Designing a Minibinder for an EthD Domain Protein

How does a helical binder cover a greasy surface without stranding the charges around it? Our target, an EthD domain-containing protein from Pleosporales, poses that problem: its site sets phenylalanines, an isoleucine and a methionine among acids and lysines.

The target: MSTLSKITFTSTVLYKRTPDLKFDLDYYLAHHIPLCLRLWKPRGVLDCRVVEAAPDQEYAYICTMMWGDESEFKTAFAQEDEIKEIMGDVGNYTNGKPITVAGRVVTG

The starting binder, 92 residues long: MLSKEEAKRIARRLLRFFRRLYRYLKRQQREEGSYDSLMRIALVKAAIRDLEEALKNGVSLESIIKAVNDFLKAARNFSDAFEELFRSFARQ

In silico complex, binder last:
């Protein structure tokens, strides 16, 4: 991509901080995120940021995928085998349920 | 030990269930227009395809169990609302 690449859509996954939350961050970073990127980079994911939130915050872990556009996100989230694989992997790192928030970038 | 005919009957009952759930989710997507439904629909379609392939390629109990377990393994990681919907359909 030329110097004109830009992000127009994001999907953010949140894991709520509960007293019983278990979250294997090492597995998440070493296996789950690479799985997502392997499947989604060809479909237009441009960047990924994982946040380990401060201890007093309502959400413990936050992952934002940055997409070239909304249509790429919609296409990726509709892929039967990929969604089965990605969502099937969640139990390997957490007992939490990911919450997805997605939307158009409205700055710049 | 289930016979091939019993396995076929189980697979067809599961297909009817997942096809009803698929139609319900598609209707909700059209009415609500939300991103929440994308992955739910994809997962249900995968279950349907896996069961259809099992029937087409010589059904075995192992292939049916795998299709259902793959679905359940992923589905339990969705919201509580989706799990309740799934259970509601299963009670029908």
């Amino acid at each position: 991509m030329s110097t004109l690449s830009k992000i127009t859509f994001t999907s953010t996954v949140l894991y709520k901080r509960t007293p019983d939350l278990k979250f294997d961050l090492d597995y998440y970073l070493a296996h789950h995120i690479p799985l997502c990127l392997r499947l989604w980079k060809p479909r237009g994911v441009l960047d990924c940021r994982v946040v380990e939130a401060a201890p007093d915050q309502e959400y413990a872990y936050i992952c934002t995928m940055m997409w070239g556009d909304e249509s790429e996100f919609k296409t990726a989230f509709a892929q039967e085998d990929e969604i089965k694989e990605i969502m099937g992997d969640v139990g390997n790192y957490t007992n939490g349920k990911p919450i997805t928030v997605a939307g158009r970038v409205v700055t710049g | 030990m289930l016979s091939k005919e019993e396995a076929k009957r189980i697979a067809r009952r599961l297909l009817r269930f997942f096809r009803r759930l698929y139609r319900y989710l598609k209707r909700q997507q059209r009415e609500e227009g939300s991103y929440d439904s994308l992955m739910r629909i994809a997962l249900v379609k995968a279950a349907i395809r896996d069961l259809e392939e099992a029937l087409k390629n010589g059904v075995s109990l192992e292939s049916i169990i795998k299709a259902v377990n793959d679905f359940l393994k992923a589905a339990r990681n969705f919201s509580d609302a989706f799990e309740e919907l799934f259970r509601s359909f299963a009670r029908q």

Structures and binding changes alike are a model's estimates for each variant, never measurements. Each trial edits the best design so far, the incumbent, and is judged against it. Edited residues are always the binder's, and the partners they touch are the target's.

Trial 1 makes Phe78Trp, Ser79Asn and Glu83Leu. Phe78 rests on target Met87, Ser79 grazes Lys97, and Glu83 pairs with that lysine. Would dropping this variant mean missing a better binder?

Prediction: no, it binds about the same, so the incumbent stays. None of the new residues holds a steady contact, and binder Asn77 shifts from target Met87 and Val90 to Lys97. The old contacts seem dispensable or compensated.

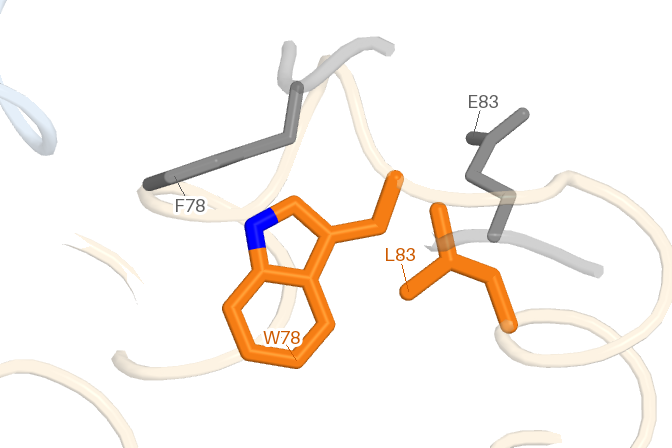
Phe78Trp and Glu83Leu, old binder laid onto the new pose, with old side chains gray, new ones orange and target residues blue in close-ups, though none is near enough here. These views use one predicted model apiece and draw its polar contacts as dashes; the text counts only contacts that most of the models share.

Trial 2 tries Ala46Ile and Asp50Glu. Ala46 just reaches target Glu80 and Lys84, and Asp50 forms a salt bridge with Lys84. Is the binder improved?

Prediction: it appears not; binding worsens sharply, and no reliable complex emerges. Both side chains grow, so crowding near Lys84 is plausible.

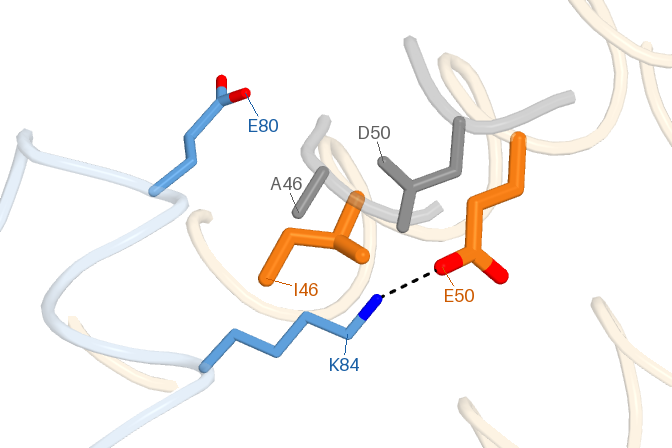
Ala46Ile and Asp50Glu with target Glu80 and Lys84.

Trial 3 brings Leu15Ile, Ala74Gly and Phe78His. Leu15 has no lasting target contact, while Ala74 and Phe78 lie against Met87. Briefly, what happens to binding?

Prediction: it improves, and this becomes the incumbent. His78 keeps the Met87 contact while Gly74 only brushes it. Binder Ala42 and Ala46 now pack on target Glu80 and Lys84 respectively, and binder Glu83 loses its salt bridge. Smaller side chains may let the helices settle differently, but no edit can be credited alone.

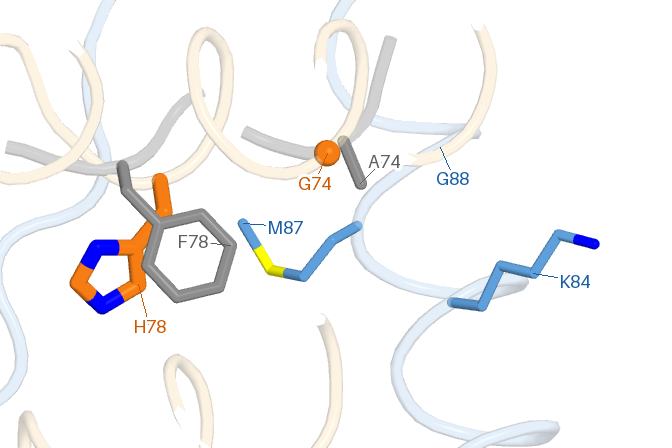
Phe78His and Ala74Gly with target Lys84, Met87 and Gly88.

For trial 4, suppose we swap in Asp70Glu, Arg76Lys and Asn77Thr. Asp70 pairs with target Lys84, Arg76 makes a backbone hydrogen bond to Lys97, and Asn77 bonds to the Met87 backbone beside Val90. An upgrade?

Prediction: no, a steep downgrade, without a dependable pose. Charges are preserved, so side-chain reach and shape probably matter.

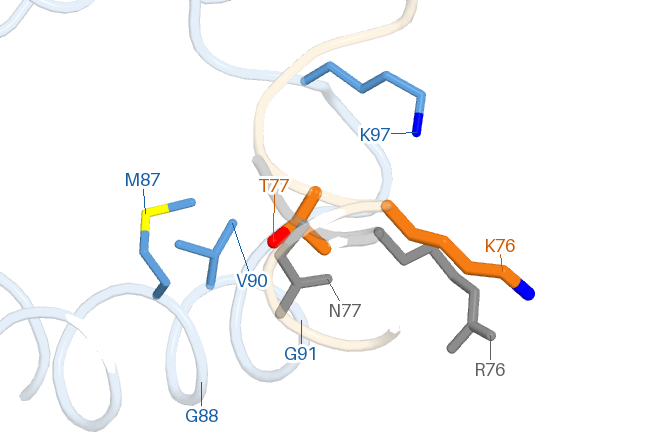
Asn77Thr and Arg76Lys with target Met87, Gly88, Val90, Gly91 and Lys97.

Trial 5 combines Leu43Asp, Arg49Tyr and His78Trp. Leu43 covers target Ile83 and Met87, Arg49 bridges to Glu80 and Asp81, and His78 touches Met87. If we discard it, do we lose a better binder?

Prediction: no, binding declines severely and the placement is uncertain. Trp78 was tolerated in trial 1, so suspicion falls on putting an acid against nonpolar residues and removing a cation from two acids.

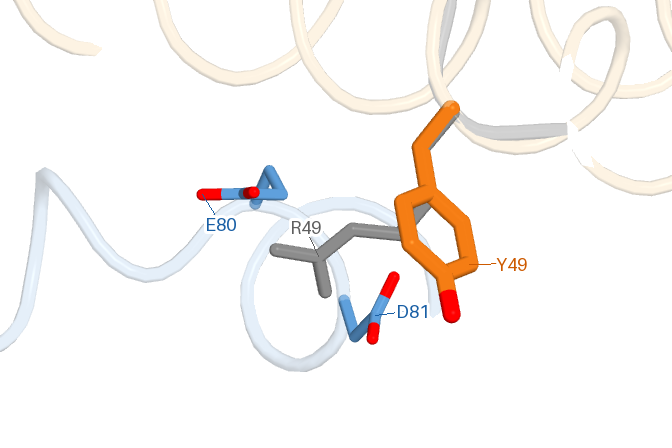
Arg49Tyr, laid onto the earlier pose, with target Glu80 and Asp81.

Trial 6 makes Ser3Thr and Met39Ile. Ser3 has no steady partner, and Met39 packs against target Phe77, Ile83 and Met87. Does this improve the binder?

Prediction: it appears so, and both edits carry forward. Thr3 stays out of contact. Ile39 retains Phe77 and Met87, but both it and binder Leu43 now miss Ile83. A stiffer, branched side chain may suit this nonpolar patch, though the contacts alone do not explain the gain.

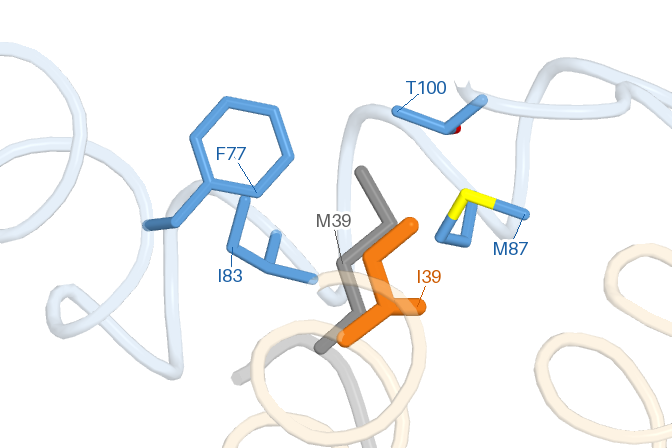
Met39Ile with target Phe77, Ile83, Met87 and Thr100.

Trial 7 tests Tyr35Phe and Asp36Glu. Tyr35 lies on target Phe9, Phe73 and Ala102 and hydrogen-bonds to Glu70, while Asp36 skims Thr100. The effect on binding?

Prediction: essentially none, so the incumbent stands. Phe35 gives up Glu70 and Phe9 but adds Ser11, Phe77, Thr100 and Val101, and Glu36 still skims Thr100. New packing may offset the lost hydrogen bond.

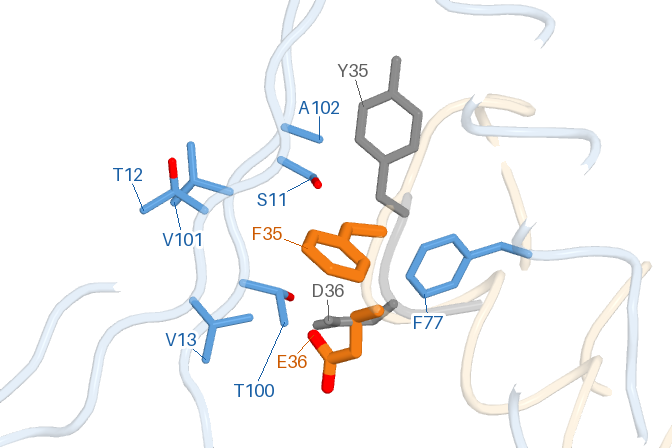
Tyr35Phe and Asp36Glu with target Ser11, Val13, Phe77, Thr100, Val101 and Ala102.

In trial 8, imagine Leu38Tyr, Ala46Asn and His78Tyr. Leu38 sits on target Phe73 and Phe77, Ala46 on Glu80 and Lys84, and His78 on Met87. Would that upgrade binding?

Prediction: no, it is a major downgrade, with no trustworthy pose. All three residues get bigger, and 38 and 46 may have little room to spare.

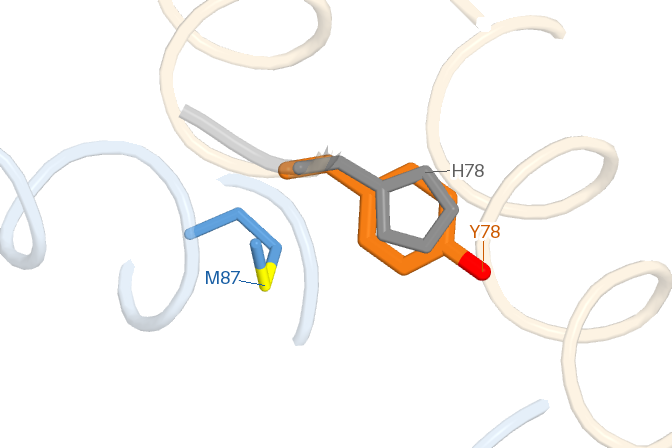
His78Tyr, laid onto the earlier pose, with target Met87.

Trial 9 introduces Leu43Lys, Arg49Glu and Arg76Gln. Leu43 touches target Met87, Arg49 pairs with Glu80 and Asp81, and Arg76 has its backbone bond to Lys97. Would setting this aside cost us a better binder?

Prediction: no, binding falls steeply and the pose is unresolved. Glu49 would face two like charges, and Lys43 would bring charge to a greasy spot. Either could be responsible.

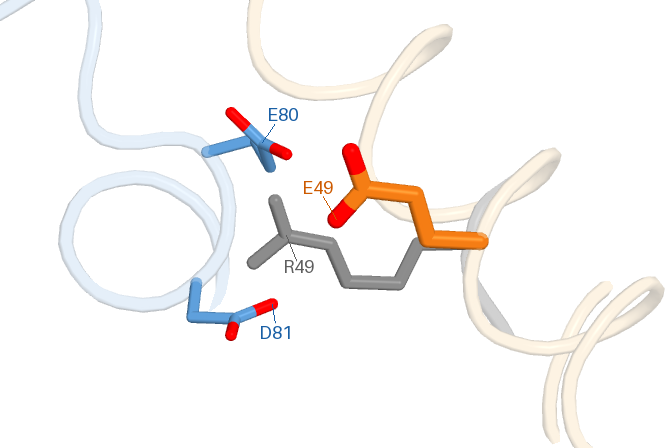
Arg49Glu, laid onto the earlier pose, with target Glu80 and Asp81.

Trial 10 pairs Lys73Arg with His78Tyr. Lys73 leans on target Gly88, and His78 on Met87. Is this an improvement?

Prediction: apparently not; little changes, and neither edit is kept. Both new residues keep the same partners. Since Tyr78 is tolerated here, the loss in trial 8 more likely comes from position 38 or 46.

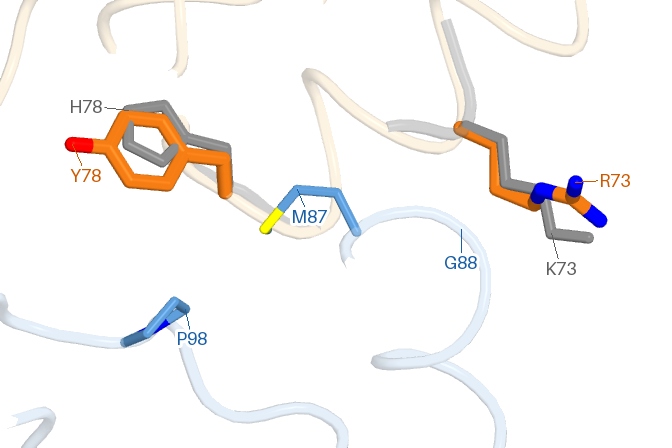
His78Tyr and Lys73Arg with target Met87, Gly88 and Pro98.

Trial 11 joins Tyr35Phe to Asp80Gln. Tyr35 offers its hydroxyl to target Glu70, and Asp80 forms a salt bridge with Lys97. In brief, how does binding respond?

Prediction: it is impaired. Phe35 keeps Phe9, Phe73 and Ala102 but loses the hydrogen bond, this time without extra packing, and Gln80 finds no steady partner. Tyr35Phe was tolerated in trial 7, which points tentatively to the missing salt bridge.

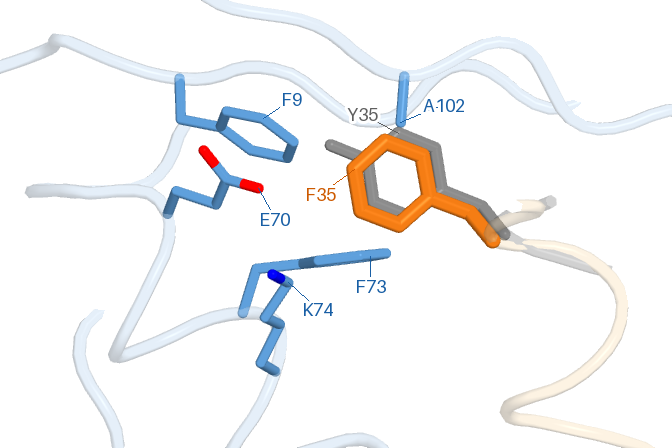
Tyr35Phe with target Phe9, Glu70, Phe73, Lys74 and Ala102.

For trial 12, suppose we make Asp36Glu, Lys45Arg and Asp50Ala. Asp36 grazes target Thr100, Lys45 pairs with Glu80, and Asp50 pairs with Lys84 while lying near Asp81. Is that an upgrade?

Prediction: no, a downgrade. Arg45 keeps Glu80 and adds a hydrogen bond to the Ala78 backbone, but Glu36 and Ala50 hold no contact. Losing the Lys84 bridge probably outweighs any relief from repulsion by Asp81.

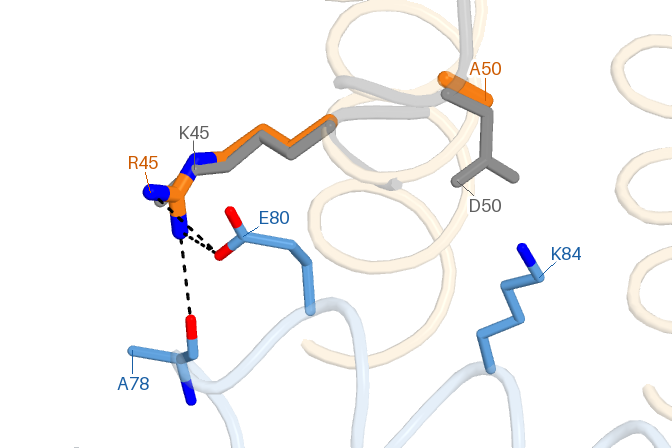
Lys45Arg and Asp50Ala with target Ala78, Glu80 and Lys84.

Trial 13 makes Ala42Arg, Asn77Leu and His78Ile. Ala42 nestles against target Glu80 and Ile83, Asn77 bonds to the Met87 backbone, and His78 packs on Met87. Do we miss a better binder by dropping it?

Prediction: no, binding deteriorates greatly, leaving no credible pose. Arginine may not fit at 42, and leucine cannot make asparagine's side-chain hydrogen bond.

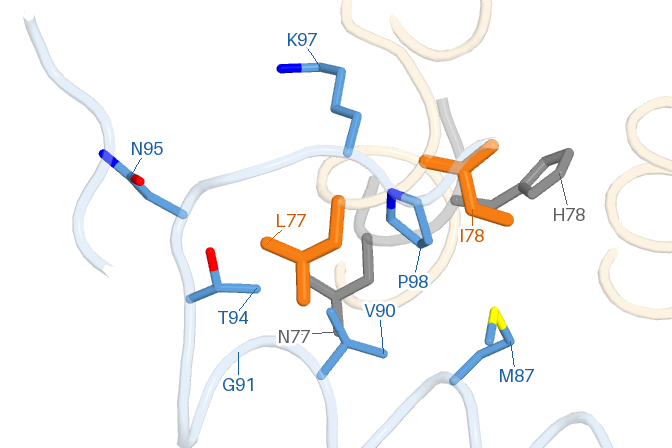
Asn77Leu and His78Ile with target Met87, Val90, Gly91 and Lys97.

Trial 14 tries Asp36Glu, Ile39Leu and Asn77His. Asp36 brushes target Thr100, Ile39 covers Phe77 and Met87, and Asn77 holds the Met87 backbone and touches Val90. Is the binder better for it?

Prediction: it appears not; binding is much worse. Glu36 loses contact and Leu39 keeps both partners. His77 packs on Val90, Gly91 and Asn95, bonding to the backbone of Gly96 instead of Met87. The added contacts do not explain the drop; perhaps the ring or the altered branching at 39 fits poorly.

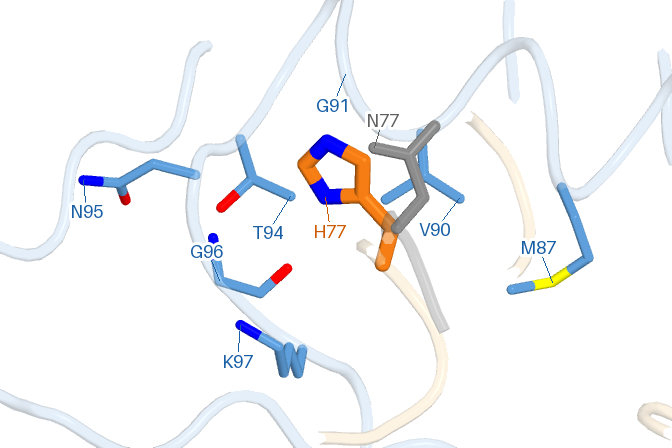
Asn77His with target Met87, Val90, Gly91, Asn95 and Gly96.

Trial 15 brings Arg40Glu, Ala42Ser and Arg49Lys. Arg40 has no steady partner, Ala42 meets target Glu80 and Ile83, and Arg49 bridges to Glu80 and Asp81. And binding?

Prediction: it improves, and all three edits join the incumbent. Ser42 keeps its packing and hydrogen-bonds to the target Phe77 backbone. Lys49 touches both acids but bridges only to Asp81, and Glu40 stays clear. Binder Lys45 gains a bond to the target Ala78 backbone, and Leu43 regains Ile83. Satisfying backbone groups with little added bulk may help, though no edit is isolated.

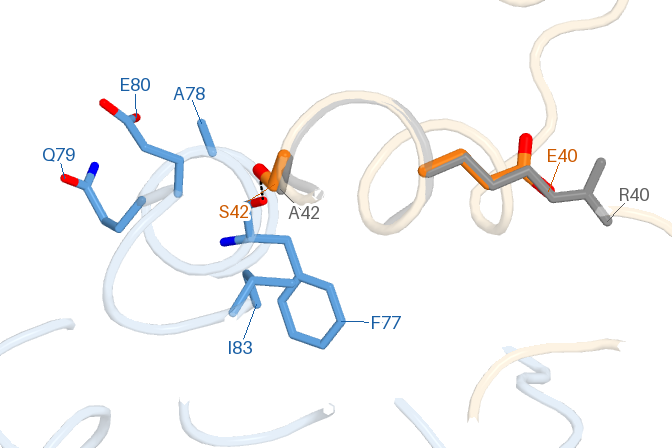
Ala42Ser and Arg40Glu with target Phe77, Ala78, Gln79, Glu80 and Ile83.

In trial 16, suppose we substitute Leu38Glu and Ala46Tyr. Leu38 rests on target Phe73 and Phe77, and Ala46 on Glu80 and Lys84. Does binding get an upgrade?

Prediction: no, a large downgrade. Glu38 loses Phe73, Tyr46 spreads onto Asp81, and binder Asp50 loses its bridge to Lys84. An acid probably suits the aromatic patch poorly, while tyrosine may disrupt the charge pairs.

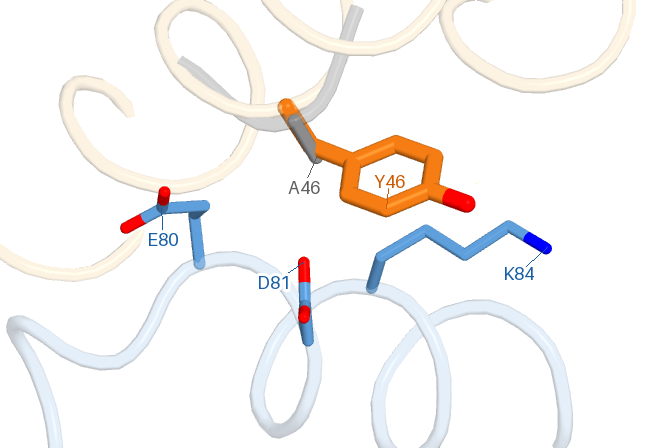
Ala46Tyr with target Glu80, Asp81 and Lys84.

Trial 17 tests Lys45Arg and Ile65Glu. Lys45 pairs with target Glu80 and bonds to the Ala78 backbone, while Ile65 has no lasting contact. Would passing over it forfeit a better binder?

Prediction: no, it binds much the same, and the incumbent remains. Arg45 keeps the salt bridge but not the backbone bond, and Glu65 stays out of contact. Either cation seems adequate, further implicating Asp50Ala in trial 12.

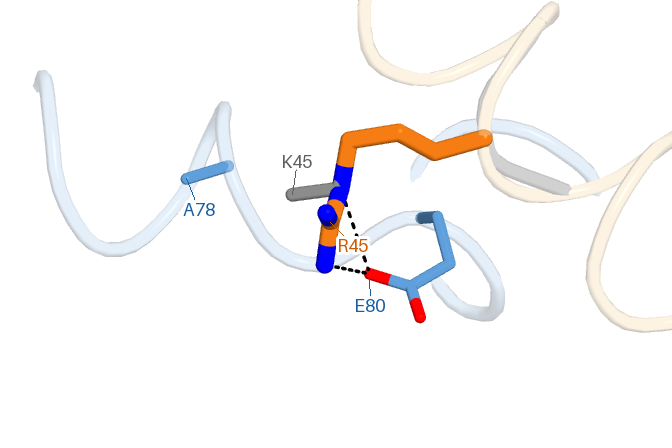
Lys45Arg with target Ala78 and Glu80.

Trial 18 makes Ser42Thr and Asp50Asn. Ser42 bonds to the target Phe77 backbone beside Glu80 and Ile83, and Asp50 pairs with Lys84. Do these improve the binder?

Prediction: it seems not; binding worsens. Thr42 keeps the bond and adds packing on Phe77 and Ala78, but Asn50 hardly reaches Lys84, and binder Lys45, Ala46 and Lys49 each shed a contact. The lost charge, the extra methyl, or both may be responsible.

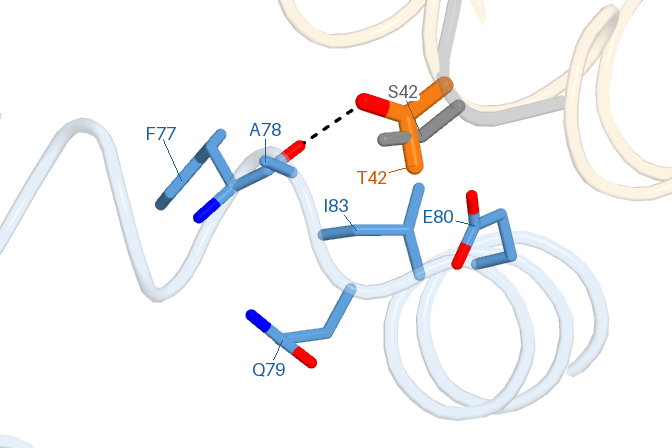
Ser42Thr with target Phe77, Ala78, Gln79, Glu80 and Ile83.

The best design overall is that of trial 15, carrying Ser3Thr, Leu15Ile, Met39Ile, Arg40Glu, Ala42Ser, Arg49Lys, Ala74Gly and Phe78His. Its interface is confidently modelled, and it is predicted to bind far better than the start.

Its sequence: MLTKEEAKRIARRLIRFFRRLYRYLKRQQREEGSYDSLIEISLVKAAIKDLEEALKNGVSLESIIKAVNDFLKGARNHSDAFEELFRSFARQ

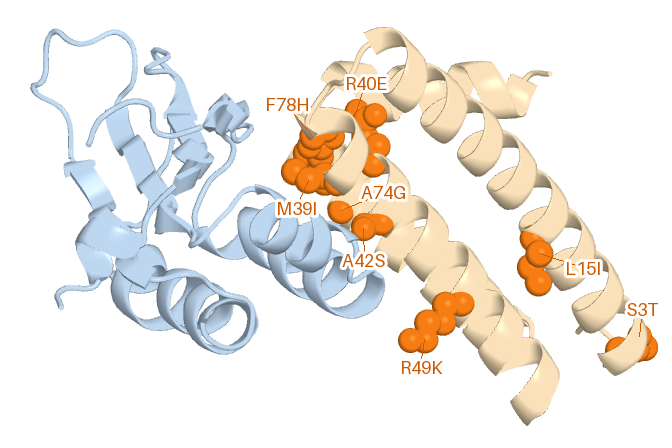
The final complex, target pale blue and binder pale orange, with side chains that differ from the start as orange spheres.

What, then, does this target want? The predictions favor nonpolar binder residues, Leu38, Ile39 and Leu43, over target Phe73, Phe77, Ile83 and Met87, with an aromatic ring at 35 near Phe73 and Ala102. They favor small residues at 42 and 46, serine and alanine respectively, and Asn77 beside the target Met87 backbone. Around that core they favor matched charges: cations at binder 45 and 49 for target Glu80 and Asp81, aspartates at 50 and 70 for Lys84, and Asp80 for Lys97. Position 78 appears to accept several rings.

Because edits come in groups, each warning is an inference, but the predictions argue against charge at 38 or 43, bulk at 42 or 46, replacing Asn77, and removing the charge at 49, 50 or 80.